# Fitting a nanobody to a helix and a strand edge

An exposed strand edge offers backbone hydrogen bonds, which depend on geometry, while the side of a helix offers side chains, which must be matched in shape and polarity. The site in this study, on a halobacterial output domain-containing protein from Haloarculaceae, presented both side by side. All structures and binding outcomes here were predicted by computer, and none was measured.

Target sequence: MGETSGGLSEQIVYRVATATNSDVTELPPLHDSIDPNALETTVEGMSGGAISFRYAGHEVTVAQDGTISLEEQPTSSFTAELAP

Starting nanobody: QVQLQESGGGLVQAGGSLRLSCAASGRSIRDLITGWYRQAPGKEREFVATIAYKDITVYADSVKGRFTISRDNAKNTVYLQMNSLKPEDTAVYYCAARERSGSFGSILLENADYWGQGTQVTVSS

Predicted starting complex, target first:
């Protein structure tokens, strides 16, 4: 069941490019943040749960079923409640 | 040879917090993939959390959002901060570790090379 192995890495990069309104070529390589093979092997081998890592200013979370979630990292210097 | 020693277990009321420590000796935790398993009486051992290179983390669904794994390379120690504890978190918690295989191999702790003796966590209602 590896037909989407390379697809997970591409999906992550695409999701971040979309979230930042960027071309995928403007993003850092995913490999600098996590080995794509290790990511794939971990997702395929776990019995539920999720893996989290930083990529391109986001915390990326990948669930066992392949669902990708992005959260912009809160290490920014302000919160939205203070901005009108 | 690597030795792992857990500490920080104990009895706590539901909703409370505990912090487990896993002190490693013999090897730097920088060269290991380290994490936690737990086993409740009559149940199979259950994965809890892993920390790997570049602080990549893996959490089981049952603890995500409540537990945080971290490490201090200078003290050669991995921590599990457990918040919002529930009676179902009652178990013996084991620190486990394995060698990094190849450049970036799997992050899972399957076939861990090293295990601690375990520390009991009991959450009363």
């Amino acid at each position: 069941m590896g037909e989407t192995s390379g697809g997970l890495s591409e999906q992550i990069v695409y999701r971040v490019a979309t979230a930042t309104n960027s071309d995928v070529t403007e993003l850092p390589p995913l490999h600098d943040s996590i080995d794509p093979n290790a990511l794939e092997t971990t997702v395929e081998g776990m019995s539920g749960g999720a893996i989290s890592f930083r990529y391109a200013g986001h915390e990326v979370t990948v669930a066992q079923d392949g669902t990708i979630s992005l959260e912009e990292q809160p290490t920014s210097s302000f919160t939205a409640e203070l901005a009108p | 040879q690597v030795q792992l020693q857990e500490s920080g277990g104990g009895l706590v009321q539901a909703g409370g917090s505990l912090r487990l420590s896993c002190a490693a000796s013999g090897r730097s935790i920088r060269d290991l993939i380290t994490g936690w398993y737990r086993q409740a009486p009559g149940k199979e051992r259950e994965f809890v959390a892993t920390i790997a290179y570049k602080d990549i983390t893996v959490y089981a669904d049952s603890v995500k959002g409540r537990f945080t794994i971290s490490r201090d390379n200078a003290k050669n120690t991995v921590y599990l901060q457990m918040n919002s504890l529930k009676p179902e978190d009652t178990a013996v918690y084991y620190c486990a570790a394995r060698e990094r295989s190849g450049s970036f191999g799997s992050i899972l702790l399957e076939n861990a090379d090293y295990w601690g003796q375990g520390t009991q966590v009991t959450v009363s209602s």

Numbering runs sequentially along each chain and follows no antibody scheme. At the outset, the binder's CDR2 residues T57 and Y59 paired backbone to backbone with target S52 and A50, while its CDR3 loop lay along the helix carrying target T42. Each step altered the incumbent, the best design so far, and changes were kept only when the variant ranked better.

## 1. Y53L and T57F

Binder Y53 grazed target I34, D35 and A38, and T57 paired with the backbone of target S52. With both replaced, the design ranked worse. F57 preserved the pairing, but L53 found no lasting contact and binder I56 lost its packing against target I51. Either change may have disturbed the seating of CDR2.

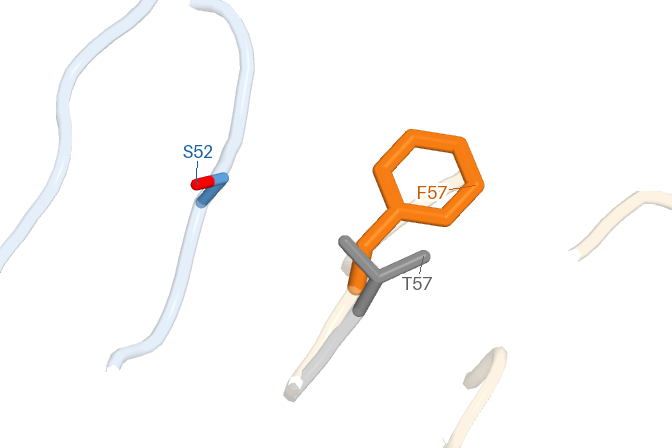
T57F beside target S52, with the old side chain in gray, the new one in orange and the target in blue. Each close-up shows one of several predicted models, with close polar atoms joined by dashes; only those that persist from model to model count as bonds in the text.

## 2. F104T, I107L and L108K

In CDR3, F104 rested on target D35, I107 packed against and hydrogen-bonded to target T42, and L108 covered target T42 and G45. The triple change was predicted to destabilize the complex severely. No reliable binding geometry emerged, so the loss could not be traced to a particular residue.

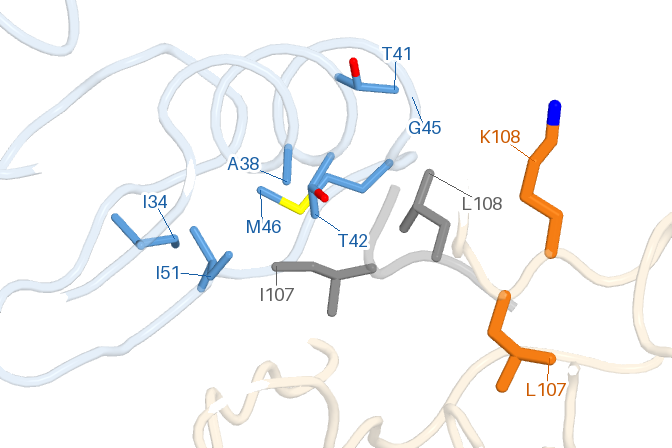
L108K and I107L overlaid on the earlier pose, near target I34, T42, G45 and I51.

## 3. S106L

Binder S106, in CDR3, only brushed target T41 and T42. Leucine here was predicted to strengthen binding, and it entered the incumbent. L106 itself merely grazed target A38, but neighboring I107 gave up its backbone hydrogen bond to target T42 and now lay against target I34, A38 and I51. The benefit may have come indirectly, from a loop that covered more nonpolar surface.

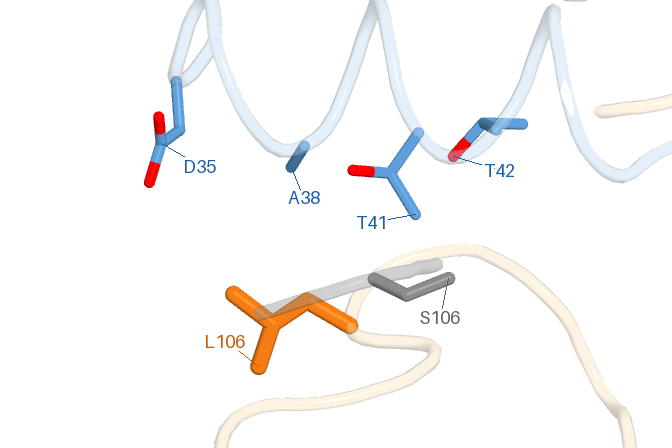
S106L with target D35, A38, T41 and T42.

## 4. T57M and I107V

Binder T57 held its backbone pairing with target S52, and I107 occupied the patch formed by target I34, A38 and I51. The predicted effect was strongly negative. M57 kept the pairing, whereas V107 sat on target T42 instead of the patch. Valine may have been too short to fill that space, although a cost from methionine could not be excluded.

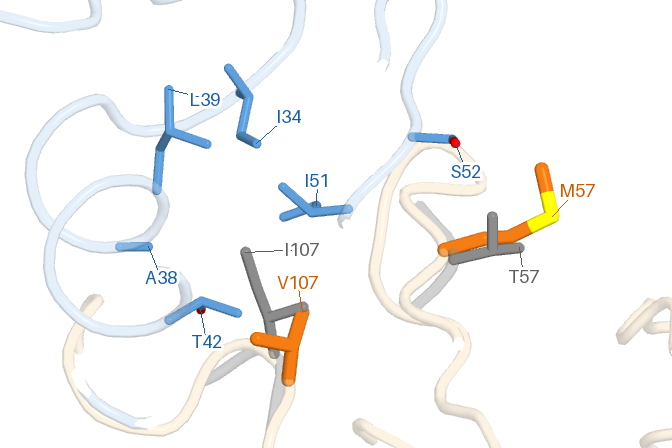
I107V and T57M among target I34, A38, T42, I51 and S52.

## 5. Y53R, I107L and N111D

In the incumbent, Y53 hydrogen-bonded to the backbone of target D35, I107 covered the nonpolar patch, and CDR3 residue N111 had no regular partner. The combination was predicted to weaken binding. None of the new residues engaged the target consistently, and binder I56 lost target I51. New contacts from binder T57 and F104 apparently did not compensate.

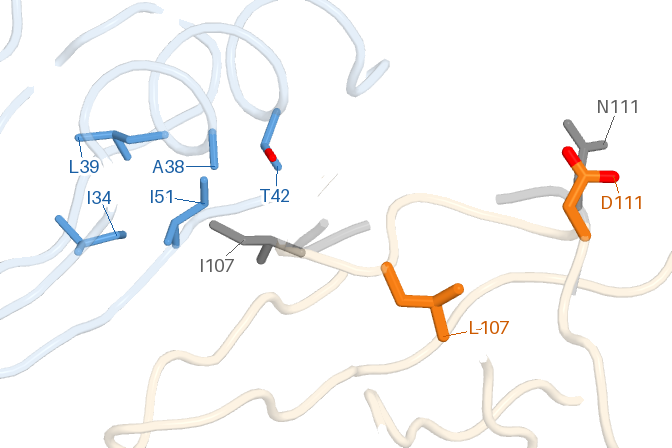
I107L and N111D, with target I34, A38, T42 and I51.

## 6. V58I, G105Y and L108K

CDR2 residue V58 lay against target I51. In CDR3, G105 made no lasting contact and L108 rested on target T42. Together the changes were predicted to stabilize the complex, and all three were carried forward.

I58 stayed on target I51, and K108 only skimmed target G45. Y105 packed against target I34, A38, T42 and I51, hydrogen-bonded to the backbone of target D35, and used its own backbone to bond with target T42. Binder F104 and L106 also gained packing along the helical side. Tyrosine can bury a broad ring while satisfying a polar group with its hydroxyl, which made it a plausible contributor, though this step did not isolate it.

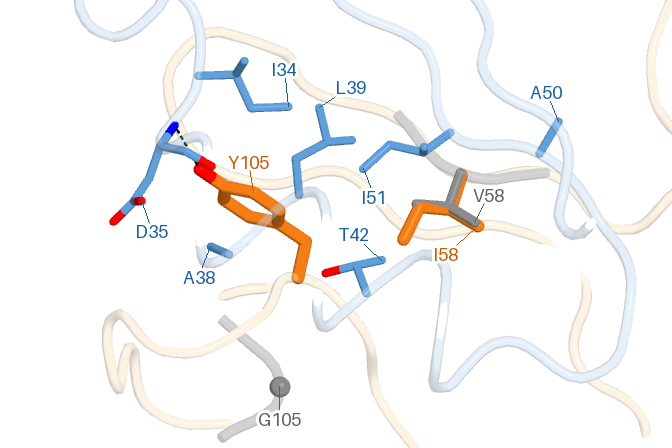
G105Y and V58I near target I34, D35, A38, T42 and I51, with the old binder overlaid on the new pose.

## 7. I56L

Binder I56 projected from CDR2 onto target I34 and I51. Exchanging it for its isomer was predicted to be highly deleterious. L56 retained both contacts and added target F53, but binder Y105 lost target I51. Moving the side-chain branch outward by one carbon may have crowded the tyrosine, so that touching more residues gave a poorer fit.

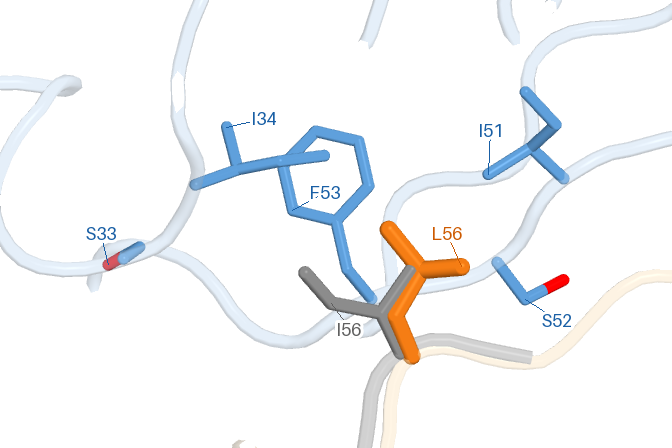
I56L against target I34, I51 and F53.

## 8. I56W and Y105V

Binder I56 and Y105 shared target I34 and I51, and the tyrosine also bonded to target D35 and T42. This variant ranked far worse. W56 spread over target S33, I34, D35, A38 and F53 and hydrogen-bonded to the S33 backbone, while V105 was disengaged. Neither packed against target I51, and a large ring on CDR2 seemed unable to replace the one on CDR3.

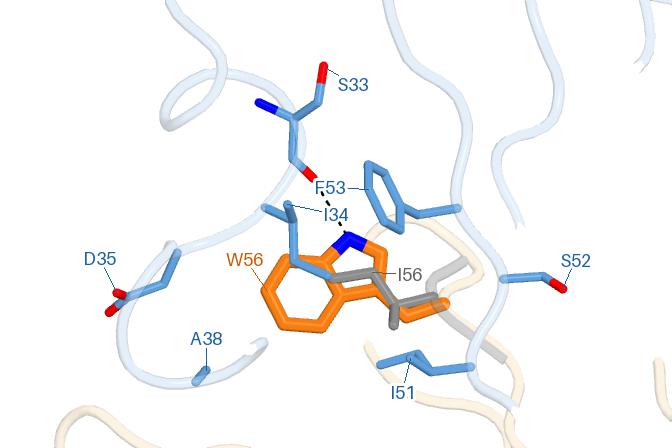
I56W with target S33, I34, D35, A38 and F53.

## 9. S103K

CDR3 residue S103 made glancing contact with target N37, A38 and T41. Lysine was predicted to be neutral and was not kept. K103 likewise just skimmed target A38 and T41, while binder K54 and L106 each lost some packing. The position probably lay near enough to solvent to accommodate a long, charged side chain.

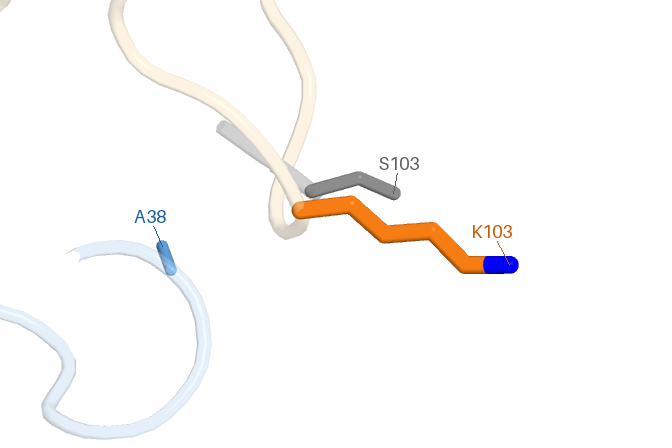
S103K beside target A38.

## 10. K54G and Y105G

Binder K54, in CDR2, bonded to the backbone of target D32 and leaned on target S33, while Y105 bridged helix and strand. Two glycines were predicted to weaken binding greatly. Neither held a contact, and binder L106 lost target M46. Lost packing and added flexibility were both likely costs, and they could not be apportioned between the positions.

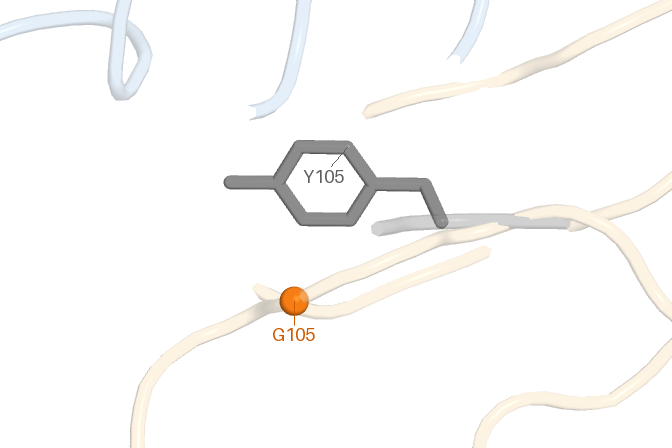
Y105G with the old binder overlaid on the new pose and no target residue near enough to draw.

## 11. I56F, T57V and L106F

Binder I56 contacted target I34 and I51, T57 paired with target S52, and L106 now lay across target T42, G45 and M46. The predicted effect was sharply negative. The variant could not be placed on the target with confidence. Two added rings may have overfilled the interface, but there were no contacts to confirm this.

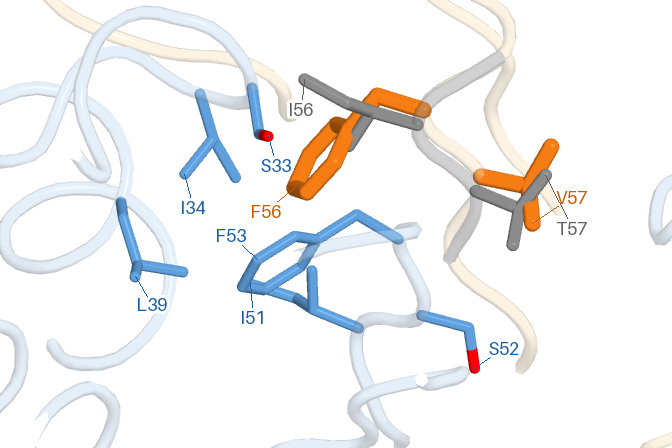
I56F and T57V near target I34, I51, S52 and F53.

## 12. F104T and L109E

In CDR3, F104 rested on target T41 and T42, and L109 had no consistent partner. The pair was predicted to be beneficial and joined the incumbent. T104 hydrogen-bonded to target T42, E109 remained unengaged, and binder K64 lost contact with target A50. A small hydroxyl side chain may suit this polar part of the helix, though glutamate could have helped indirectly. F104T and L108K, both rejected as part of step 2, had now been accepted in other company.

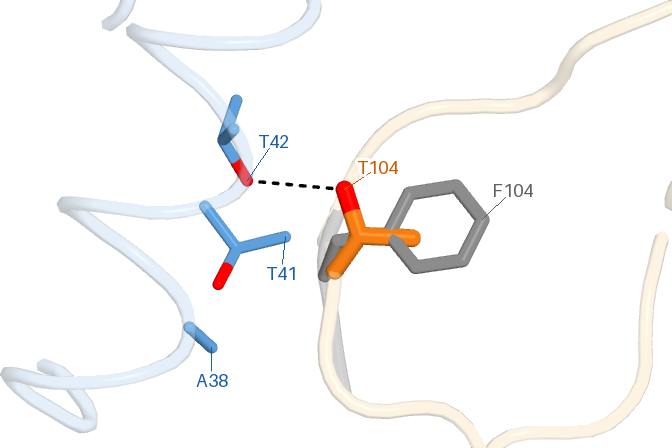
F104T with target A38, T41 and T42.

## 13. Y105A

Binder Y105 covered target I34, A38, T42 and I51, with hydrogen bonds to target D35 and T42. Truncation to alanine was predicted to destabilize the complex. A105 reached only target T41, while binder T104 lost its hydrogen bond and L106 lost target G45. The ring therefore seemed to position its neighbors as well as make its own contacts.

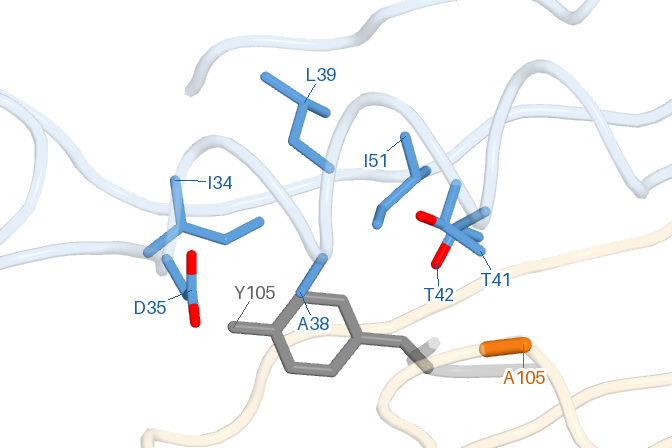
Y105A among target I34, D35, A38, T41, T42 and I51.

## 14. Y105G and K108F

Binder Y105 filled the space between helix and strand, whereas K108 only brushed target G45. The double change ranked worse. G105 grazed target T41 and T42, F108 found no stable partner, and binder T104 and L106 both lost contacts. New interactions of binder Y53 with target D35, and of binder L106 and I107 with target T42, may have offset part of the loss.

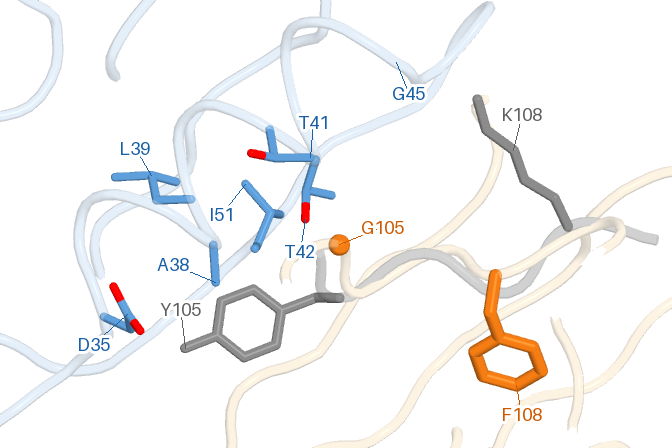
Y105G and K108F with target D35, A38, T42, G45 and I51.

## 15. D55Q, I56S and T57D

Along CDR2, D55 lightly touched target S52, I56 packed against target I34 and I51, and T57 paired with the target strand. These changes were predicted to be severely deleterious, and no dependable pose was found. Serine would cover the nonpolar patch poorly, and aspartate favors strand geometry less than threonine does, so either could have contributed.

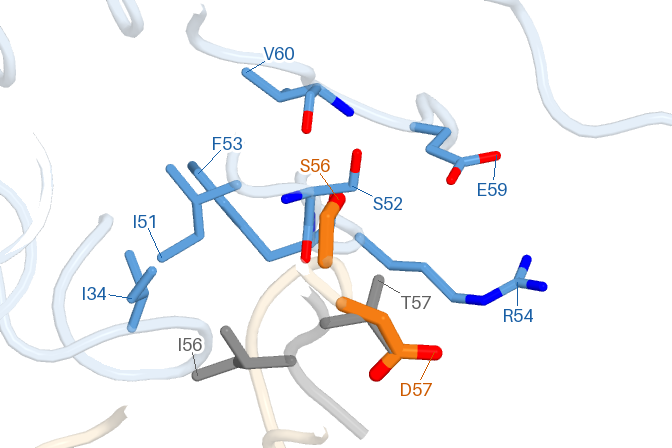
I56S and T57D overlaid on the earlier pose, near target I34, I51, S52 and F53.

## 16. K54L and T104S

Binder K54 bonded to the backbone of target D32 and touched target S33, and T104 bonded to target T42. Predicted binding was essentially unchanged, so the incumbent stood. L54 still met target S33, and S104 packed against target T41 and T42, but both hydrogen bonds were gone. Such bonds may be worth little where water competes for them.

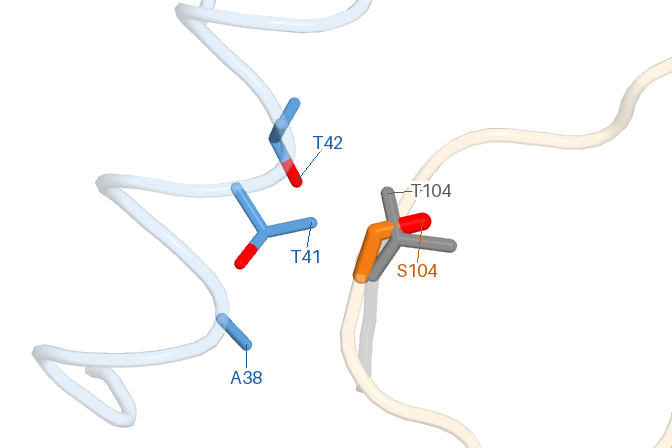
T104S beside target A38, T41 and T42.

## 17. Y105G

Binder Y105, which spanned the nonpolar patch and bonded to target D35 and T42, was changed to glycine on its own. This was predicted to weaken binding markedly. G105 scarcely reached target T42, binder T104 lost its hydrogen bond, and L106 left target M46, although binder Y53 gained a bond to target D35. Glycine's flexibility may explain why it cost more than alanine. The milder result of step 14 suggested some indirect compensation by K108F.

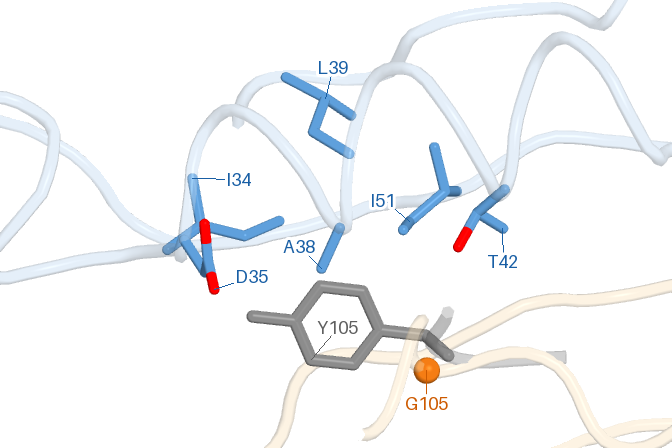
Y105G with target I34, D35, A38, T42 and I51.

## 18. Y105G and L106G

Binder Y105 occupied the patch around target I34 and I51, and L106 extended the contact across target T42, G45 and M46. Without these side chains the design ranked far worse. It had no well-defined placement on the target, probably because the loop had lost both contact surface and stiffness.

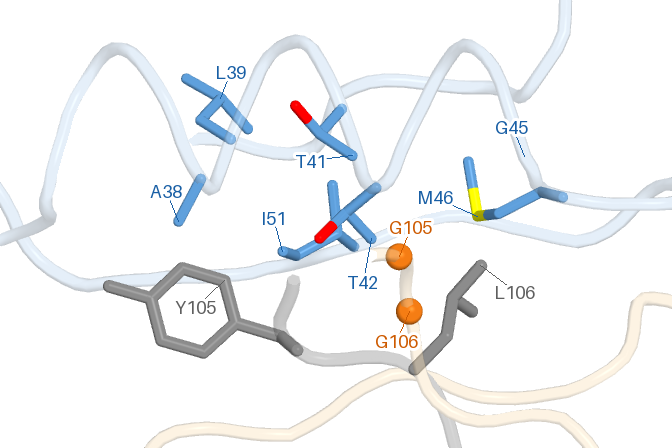
Y105G and L106G overlaid on the earlier pose, near target A38, T42, G45, M46 and I51.

## 19. I56L and Y105R

Binder I56 and Y105 converged on target I34 and I51 from separate loops. Replacing both was predicted to destabilize the complex greatly, and no trustworthy pose resulted. Leucine had already been costly alone, and arginine would presumably have added the penalty of bringing a charge onto nonpolar surface.

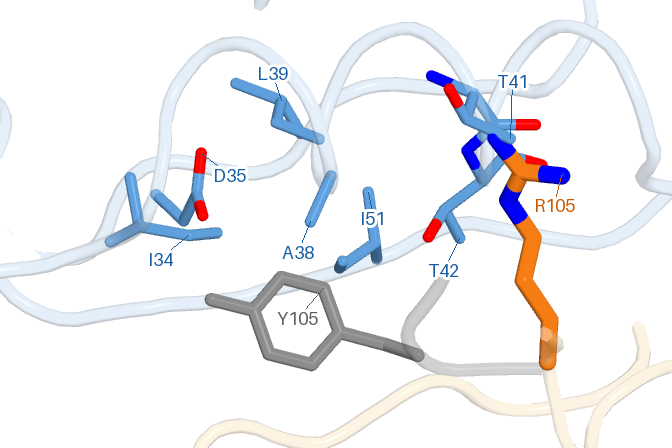
Y105R overlaid on the earlier pose, near target I34, D35, A38, T42 and I51.

## What the target asked of a binder

The best design was the incumbent from step 12, which carried V58I, F104T, G105Y, S106L, L108K and L109E. It ranked far better than the starting nanobody, and its interface was predicted with confidence.

Final sequence: QVQLQESGGGLVQAGGSLRLSCAASGRSIRDLITGWYRQAPGKEREFVATIAYKDITIYADSVKGRFTISRDNAKNTVYLQMNSLKPEDTAVYYCAARERSGSTYLIKEENADYWGQGTQVTVSS

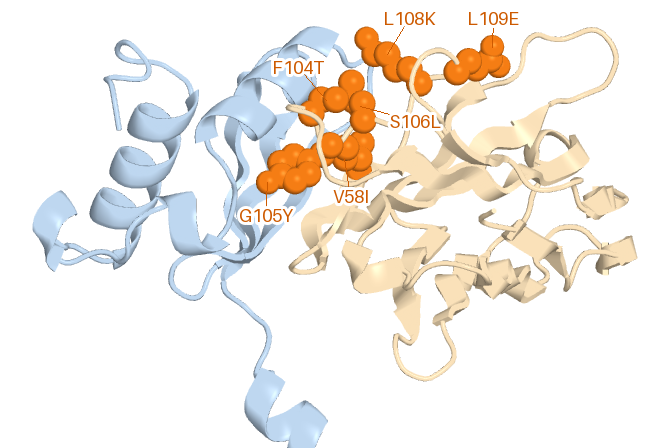
The whole final complex, with the target in pale blue, the binder in pale orange and side chains that differ from the start as orange spheres.

The predictions favored a binder that paired with the strand edge and filled the nonpolar patch beside it. Binder T57 and Y59 supplied the backbone pairing with target S52 and A50, and framework D61 bonded to the backbone of target G49. The patch called for isoleucine at binder position 56 and tyrosine at 105, both meeting target I34 and I51, with the tyrosine also bonding to the backbone of target D35. Aliphatic side chains flanked this pair, binder I58 on target I51 and L106 on target T42, G45 and M46.

The rim appeared more permissive. Binder positions 54 and 103 tolerated quite different side chains, and either threonine or serine served at 104. The predictions disfavored shrinking or charging Y105, and reshaping I56 even to leucine. Every variant that replaced binder T57 or I107 also ranked lower, but each carried other changes, so the case for preserving those two was less certain.